Substitutions in a minibinder against a nuclear transport factor 2 family protein

The target is a nuclear transport factor 2 family protein from Roseobacteraceae.

Target sequence: MQTPSQLHQSGLEFLRAYNQCFYDKDLVALKGLYSSTSFTVFWDNHPNCDSNTLDDHFEKLSTFFSKGKLTESGSVEPLLIEELQTRASSGMLLVTAILRYQSAPIPGVRSSFVLVEEDGRWKALHIHHSFDPNEPA

Starting binder sequence: LRKVSPKVRKYAAKALLLQSFGGPFFSLIYDASGRDYLRRFVKRVARYNGEELTDEEVEEAIEFMLELYT

Predicted complex (target, then binder):
């Protein structure tokens, strides 16, 4: 049984791995962070970005990772993790945070992850990302 | 890359980077006729940073983002 401090560390380690996969454009590693039994994601409340299956989600990610530059240098920067919170119940771990780019910190992204334990690891079965609608400049 | 003002370049770069988070946003939103969403988003980013963009500046920002992304 994990303590609150251990659960917090597990959430942080999950988020660091998740963000690193996007930074590296590593679909293989990213797939290893997702639950194999079920998956949904809602993203910025746009119908084209939501997925109800892993296959649909990875088809969209494959398209994204194959596209050109997202910055003038060709490199993105890592996402900063802020206000990380974890809460566990009934074999699930809820992880929430605000994710920010240092060079474009506003708006931040409110992110929620519902994790389940599979094969001795915490894996995401649901993800919700949305830009914060009310941050001051 | 097209020539744009420093202000337009600044907010195009910020908006493009922000749309990169979570993978597929920019390519899926734009390809699915999301240009109006991108206009609102670019204006929102500027406003959060204390600036207003004219409609012309917003269109220039989106064209700069498209040239950089593709």
């Amino acid at each position: 049984m994990q303590t609150p401090s251990q659960l917090h560390q597990s959430g942080l380690e999950f988020l660091r791995a998740y963000n690193q996969c996007f930074y590296d454009k590593d679909l293989v590693a990213l797939k290893g962070l997702y639950s194999s039994t079920s998956f949904t994601v809602f993203w910025d409340n746009h119908p084209n970005c939501d997925s109800n299956t892993l296959d649909d989600h990875f088809e969209k990610l494959s398209t994204f990772f194959s596209k050109g530059k997202l910055t003038e240098s060709g490199s993105v920067e890592p996402l900063l993790i802020e206000e990380l919170q974890t809460r566990a119940s009934s074999g699930m771990l809820l992880v929430t945070a605000i994710l920010r780019y240092q060079s474009a910190p506003i708006p931040g992204v409110r992110s929620s992850f519902v994790l389940v334990e599979e094969d001795g690891r915490w894996k995401a079965l649901h993800i919700h990302h949305s830009f914060d609608p009310n941050e001051p400049a | 890359l097209r020539k744009v003002s420093p202000k337009v370049r600044k907010y195009a770069a910020k908006a493009l980077l922000l749309q990169s988070f979570g993978g597929p946003f920019f390519s899926l939103i734009y390809d699915a006729s999301g240009r109006d969403y991108l206009r609102r988003f670019v204006k929102r980013v500027a406003r959060y940073n204390g600036e207003e963009l004219t409609d012309e500046e917003v269109e220039e920002a989106i064209e700069f983002m498209l040239e950089l992304y593709t």

Nothing here was measured: every structure and every effect on binding is a computed prediction.

Q: In which direction does P24G, in binder helix 2, shift predicted affinity?

A: Neither; predicted affinity is about the same, so the starting design remains the current lead. Proline rests against target W43 and K60, whereas glycine only grazes target C49. New contacts elsewhere, including binder F26 against target K67, may offset the loss.

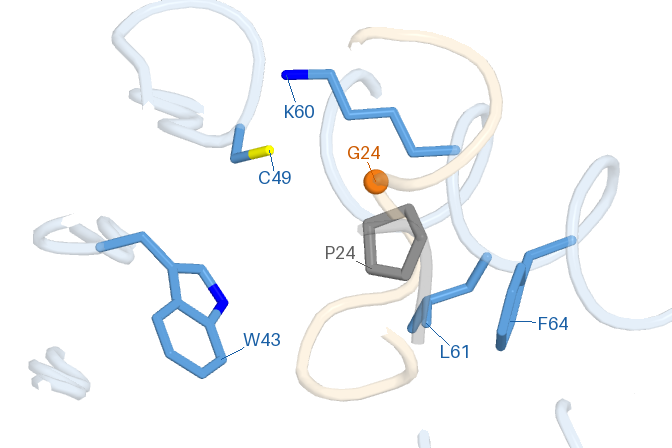
P24G beside target W43, C49 and K60, with the old side chain in gray, the new one in orange and target residues in blue. In every panel, a dashed line is a polar contact in that particular model; the description keeps to bonds found in a majority of the models.

Q: What effect does L18M, in binder helix 1, have on affinity?

A: Predicted affinity falls sharply. Leucine lies against target A104 and F131, but the mutant cannot be placed reliably on the target. Methionine is also hydrophobic, so leucine's branched shape may be what matters.

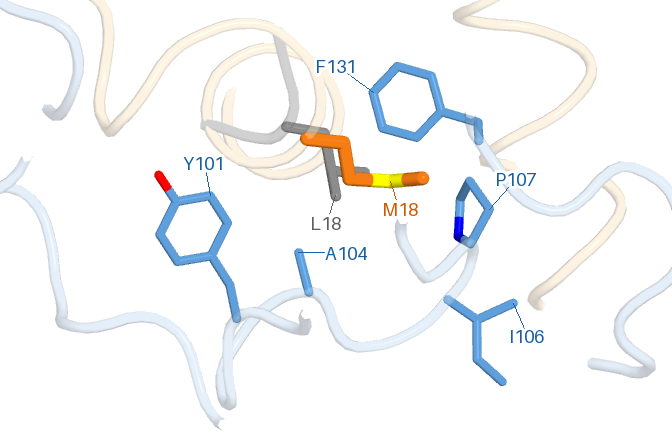
L18M, overlaid on the lead's pose, near target A104, P107 and F131.

Q: Might F25N/F41Q, in binder helices 2 and 3, be expected to bind differently?

A: Yes, much poorer binding is expected. In the lead, binder F25 meets target C49 and binder F41 meets target F131. The mutant has no dependable bound structure. Swapping aromatic rings for polar amides plausibly costs hydrophobic packing, though neither substitution is tested alone.

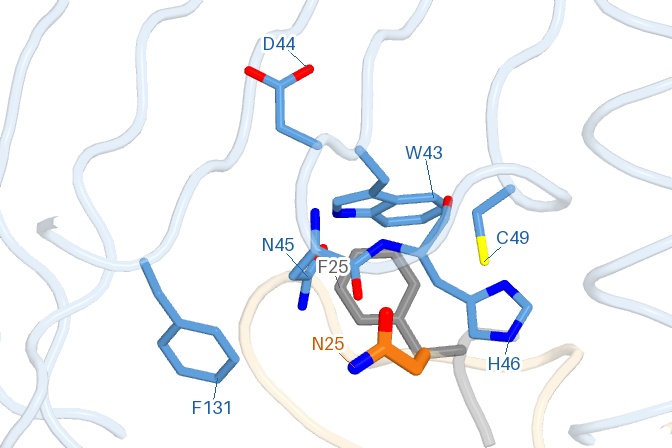
F25N near target W43, H46 and C49.

Q: How does I29E/V45A, in binder helices 2 and 3, affect recognition of the target?

A: Modelled recognition suffers badly, and the binding mode becomes uncertain. In the lead, binder I29 has no lasting target contact and binder V45 only brushes target P107, so direct contacts do not explain the drop.

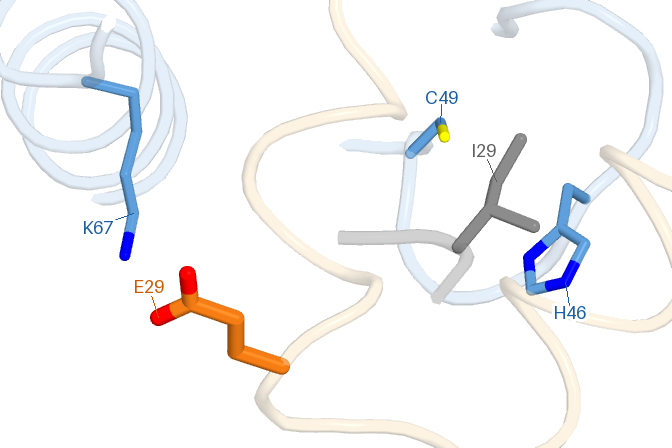
I29E, overlaid on the lead's pose, near target H46, C49 and K67.

Q: If only mutants that improve binding are worth making, does R9A/L17F, in binder helix 1, qualify?

A: It does not; predicted binding goes far down, with no convincing complex. Alanine cannot keep the salt bridge from binder R9 to target E72, and phenylalanine may crowd the spot where binder L17 meets target E77 and Y101. Either could be responsible.

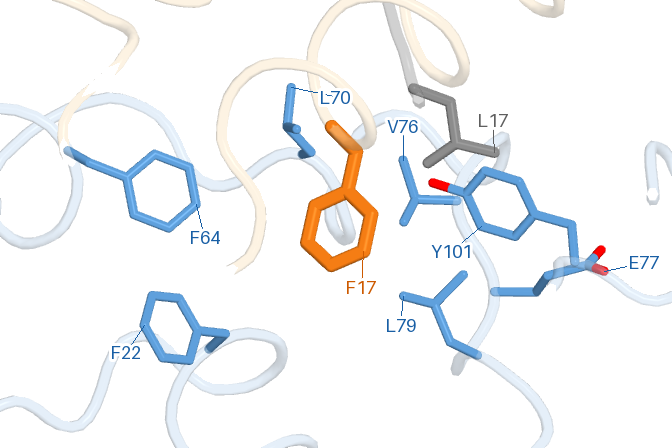
L17F among target L70, V76, E77 and Y101.

Q: Which way does L18Q/Y69W, in binder helices 1 and 4, move affinity?

A: Steeply downward, by prediction, leaving no trustworthy pose. Glutamine puts a polar group where leucine meets the nonpolar target A104 and F131. Binder Y69 lies against target K67 and L70 and shares a backbone hydrogen bond with target G68, an arrangement that bulkier tryptophan might upset. The effects cannot be separated.

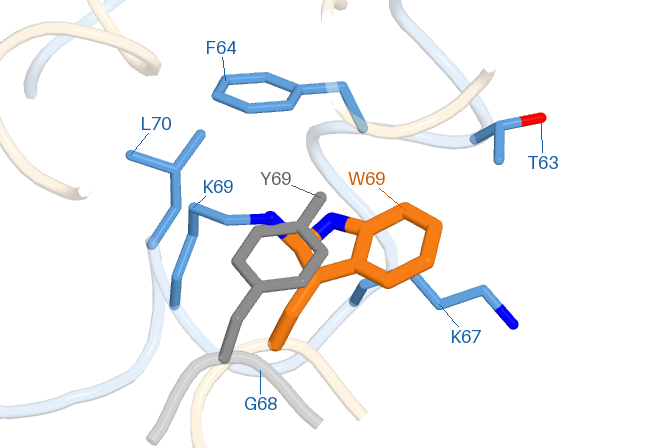
Y69W beside target K67, G68 and L70.

Q: What does R44E/T70E, in binder helix 3 and at the C-terminus, do to affinity?

A: Predicted affinity increases, and this mutant becomes the current lead. Binder position 44 gives up glancing contact with target F131 and D132, while binder E70 just reaches target K67. Binder F26 also settles against target F64 and K67, although binder Y48 loses its hydrogen bond to the target D132 backbone. An acid near lysine may help, but neither substitution can take sole credit.

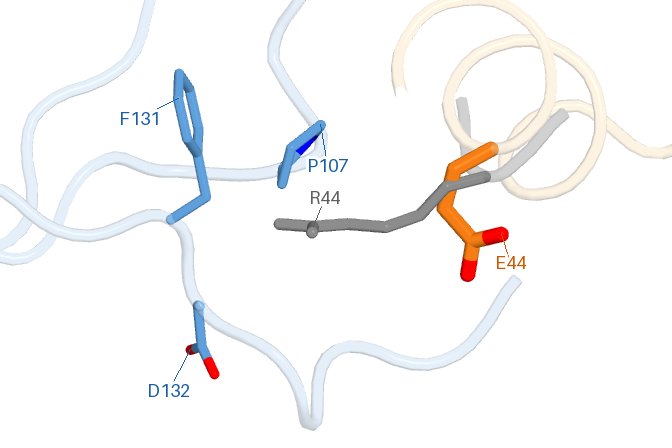
R44E near target P107, F131 and D132.

Q: Might F41R/E67A, in binder helices 3 and 4, bind differently from this lead?

A: Yes, it is expected to bind far more poorly, and its placement is unresolved. Binder F41 covers target P107 and F131 in the lead, while binder E67 has no persistent partner on the target. A charge on that nonpolar patch is a plausible cause, though E67A may contribute.

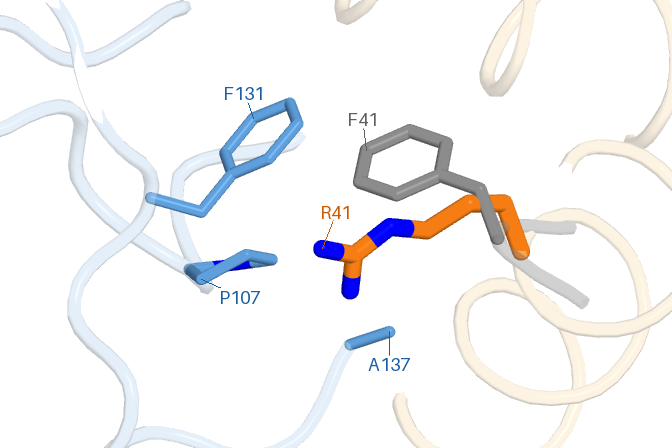
F41R beside target P107, F131 and A137.

Q: What happens to recognition with N49R, in binder helix 3?

A: Predicted recognition deteriorates greatly, and no reliable complex emerges. The asparagine makes no consistent target contact, so the contacts leave this result unexplained.

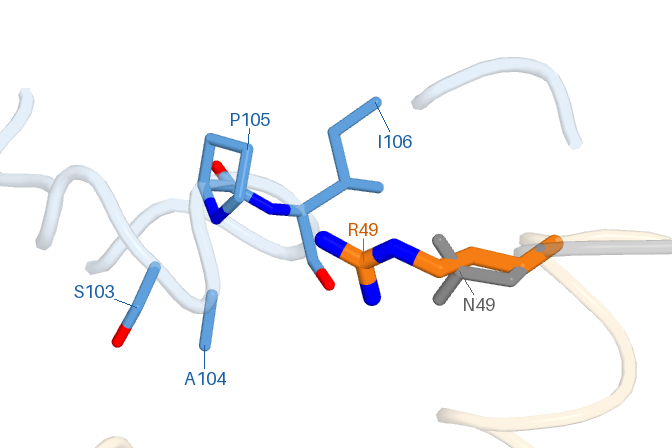
N49R, overlaid on the lead's pose, near target S103, A104, P105 and I106.

Q: On a budget reserved for improved binders, does S20I/G22N, in binder helix 1 and the following loop, qualify?

A: No; computed binding is much weaker. Serine sits against target F64, but isoleucine meets target V109 and F131 instead. Glycine skims target Y18, F22, W43 and L61, whereas asparagine lands on target F64. Binder Q19 also loses its hydrogen bond to target N45, suggesting that the pair pushes this segment out of position.

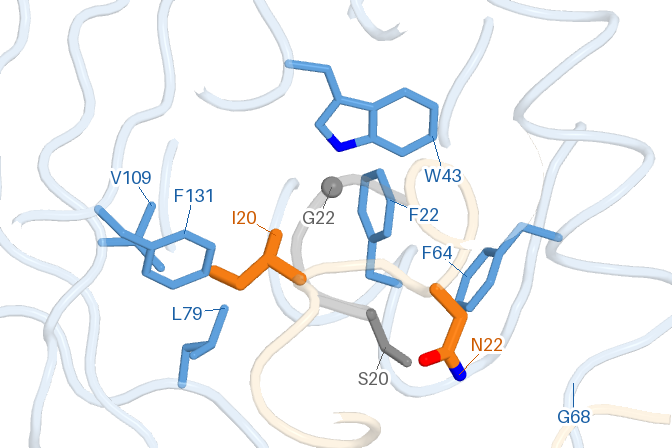
S20I/G22N among target W43, F64, V109 and F131.

Q: In which direction does P24G/F26P, in binder helix 2, shift affinity?

A: Upward; predicted affinity rises, and both substitutions join the current lead. Glycine gives up proline's packing against target W43 and C49, staying only just in reach of C49. Binder P26 keeps phenylalanine's contacts with target T63 and F64 but not K67, and binder Y69 gains a hydrogen bond to the target T63 backbone. P24G alone is neutral in the starting design, which points to F26P or the combination. Proline may suit this early part of the helix.

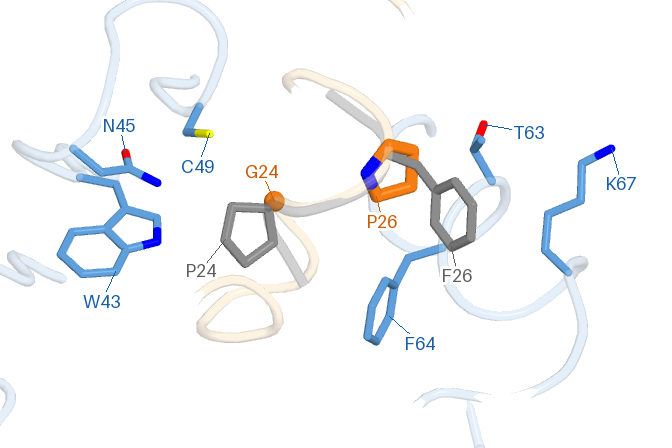
P24G/F26P near target W43, C49, T63 and F64.

Q: What effect does G22A/P26N, in the binder loop after helix 1 and in helix 2, have on affinity?

A: No discernible effect is predicted, so the lead stays. Like glycine, alanine makes only faint contact around target Y18, F22 and L61. Asparagine preserves proline's contacts with target T63 and F64. The similar contacts fit the similar outcome.

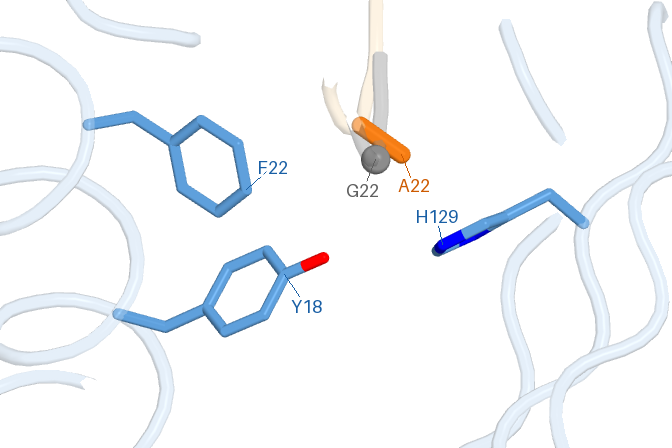
G22A near target Y18, F22 and H129.

Q: Might L17V/S33Q, in binder helices 1 and 3, be expected to alter binding?

A: Yes, far weaker binding is expected. The shorter valine keeps target V76 and picks up L70, but loses target E77 and Y101. Glutamine drops serine's hydrogen bond to target H46, and binder Y69 loses its hydrogen bonds to the target backbone. The disruption is widespread and cannot be assigned to one substitution.

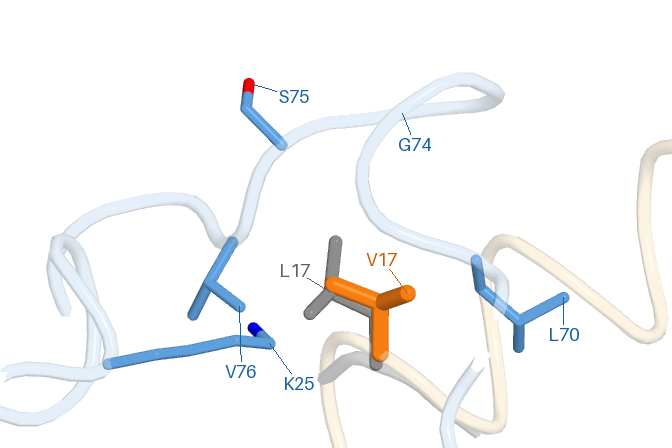
L17V near target L70 and V76, with the earlier binder overlaid on the mutant's pose.

Q: How well does Q19Y/L68D, in binder helices 1 and 4, recognise the target?

A: Much less well than the lead, by prediction. Tyrosine retains glutamine's contact with target F131 but not its hydrogen bond to target N45. Aspartate engages target K69 more fully than leucine does, yet binder F21 loses target W43 and binder K14 loses target A104. These losses may outweigh the gain.

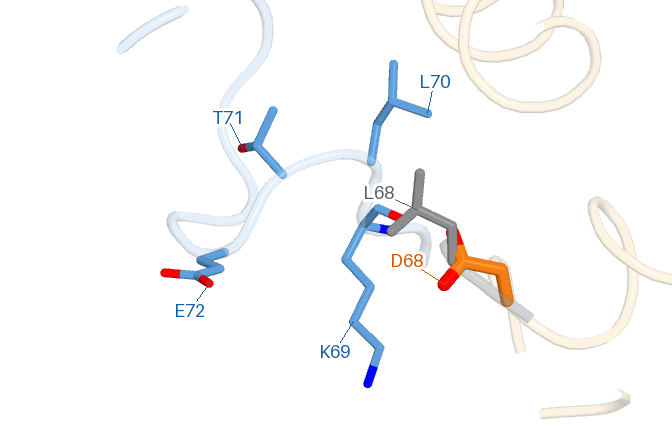
L68D beside target K69, L70, T71 and E72.

Q: If only improved binding earns a place, does G22D, in the binder loop after helix 1, qualify?

A: It qualifies; predicted binding goes up, and G22D is carried into the current lead. Glycine only skirts target Y18, F22, H57 and L61, whereas aspartate hydrogen-bonds to target Y18 and rests against target H129. A short carboxylate appears to suit the polar groups within this largely aromatic pocket.

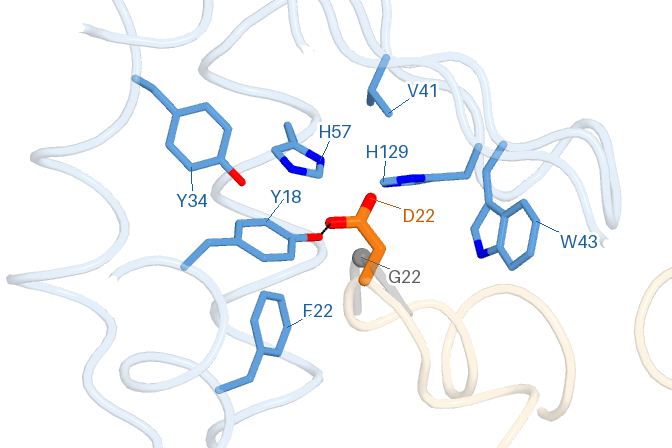
G22D among target Y18, F22, H57 and H129.

Q: Which way does D31E, in the loop between binder helices 2 and 3, move affinity?

A: Downward; predicted affinity drops heavily, and the mutant finds no secure pose. Aspartate hydrogen-bonds to target N48. Glutamate keeps the charge but adds a methylene, so reach or loop geometry probably matters here.

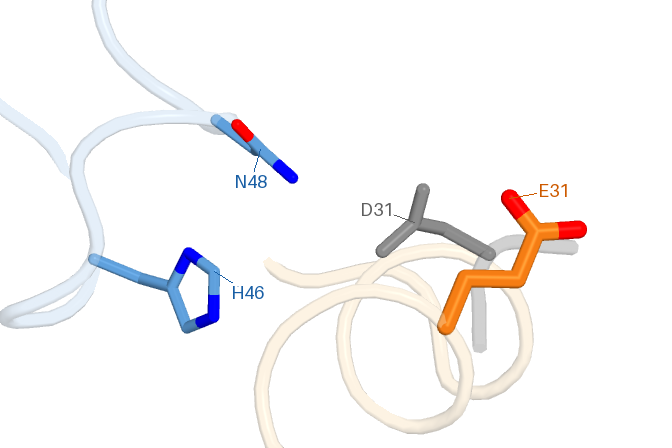
D31E beside target H46 and N48.

Q: What does F21W, in the binder loop after helix 1, do to affinity?

A: Computed affinity decreases greatly. Phenylalanine nestles among target W43, L79, L99, Y101, V109 and H129, while its backbone hydrogen-bonds to target W43. Tryptophan keeps most of this packing and adds a hydrogen bond to target H129, but loses target V109 and the backbone bond. The larger ring may displace the loop, costing more than its new contacts return.

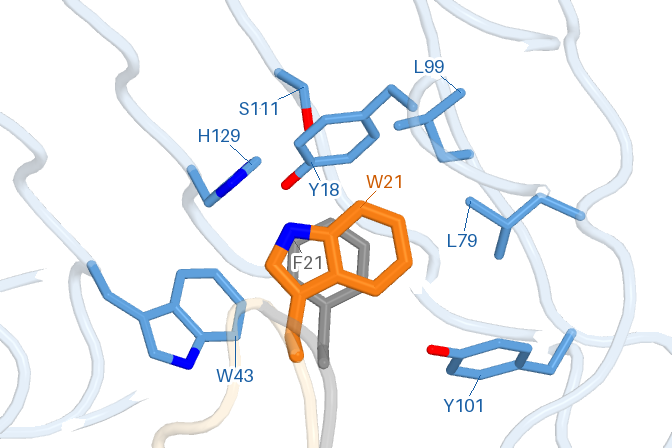
F21W among target W43, L79, L99, Y101 and H129.

The best design overall carries G22D/P24G/F26P/R44E/T70E. It is predicted to bind far better than the start, with a confidently modelled interface.

Final binder sequence: LRKVSPKVRKYAAKALLLQSFDGGFPSLIYDASGRDYLRRFVKEVARYNGEELTDEEVEEAIEFMLELYE

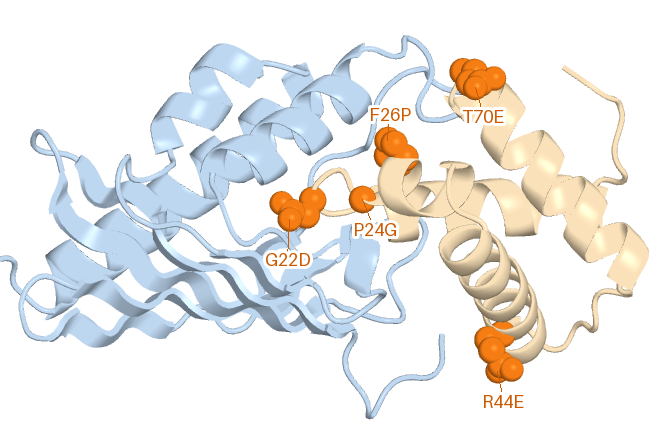
The final complex, with the target in pale blue, the binder in pale orange and the side chains that differ from the start as orange spheres.

The predictions favor a binder loop that fits the target's aromatic pocket closely: phenylalanine at 21 for the hydrophobic lining, and aspartate at 22 for target Y18 and H129. Around it, the favored design keeps nonpolar side chains, with binder L17 against target Y101 and binder L18 and F41 against target F131. Binder P26 and Y69 cover the region around target F64, while binder position 24 needs no side chain.

Polar contacts complete the modelled interface: binder Q19, D31 and S33 hydrogen-bond to target N45, N48 and H46, respectively, and binder R9 pairs with target E72. Glutamates at binder positions 44 and 70 are favored as a pair.

The predictions argue against even the conservative substitutions L18M, F21W and D31E, and against N49R for reasons the contacts do not show. They also caution against polar residues at binder position 41 and against resizing binder L17, although that evidence comes only from double mutants.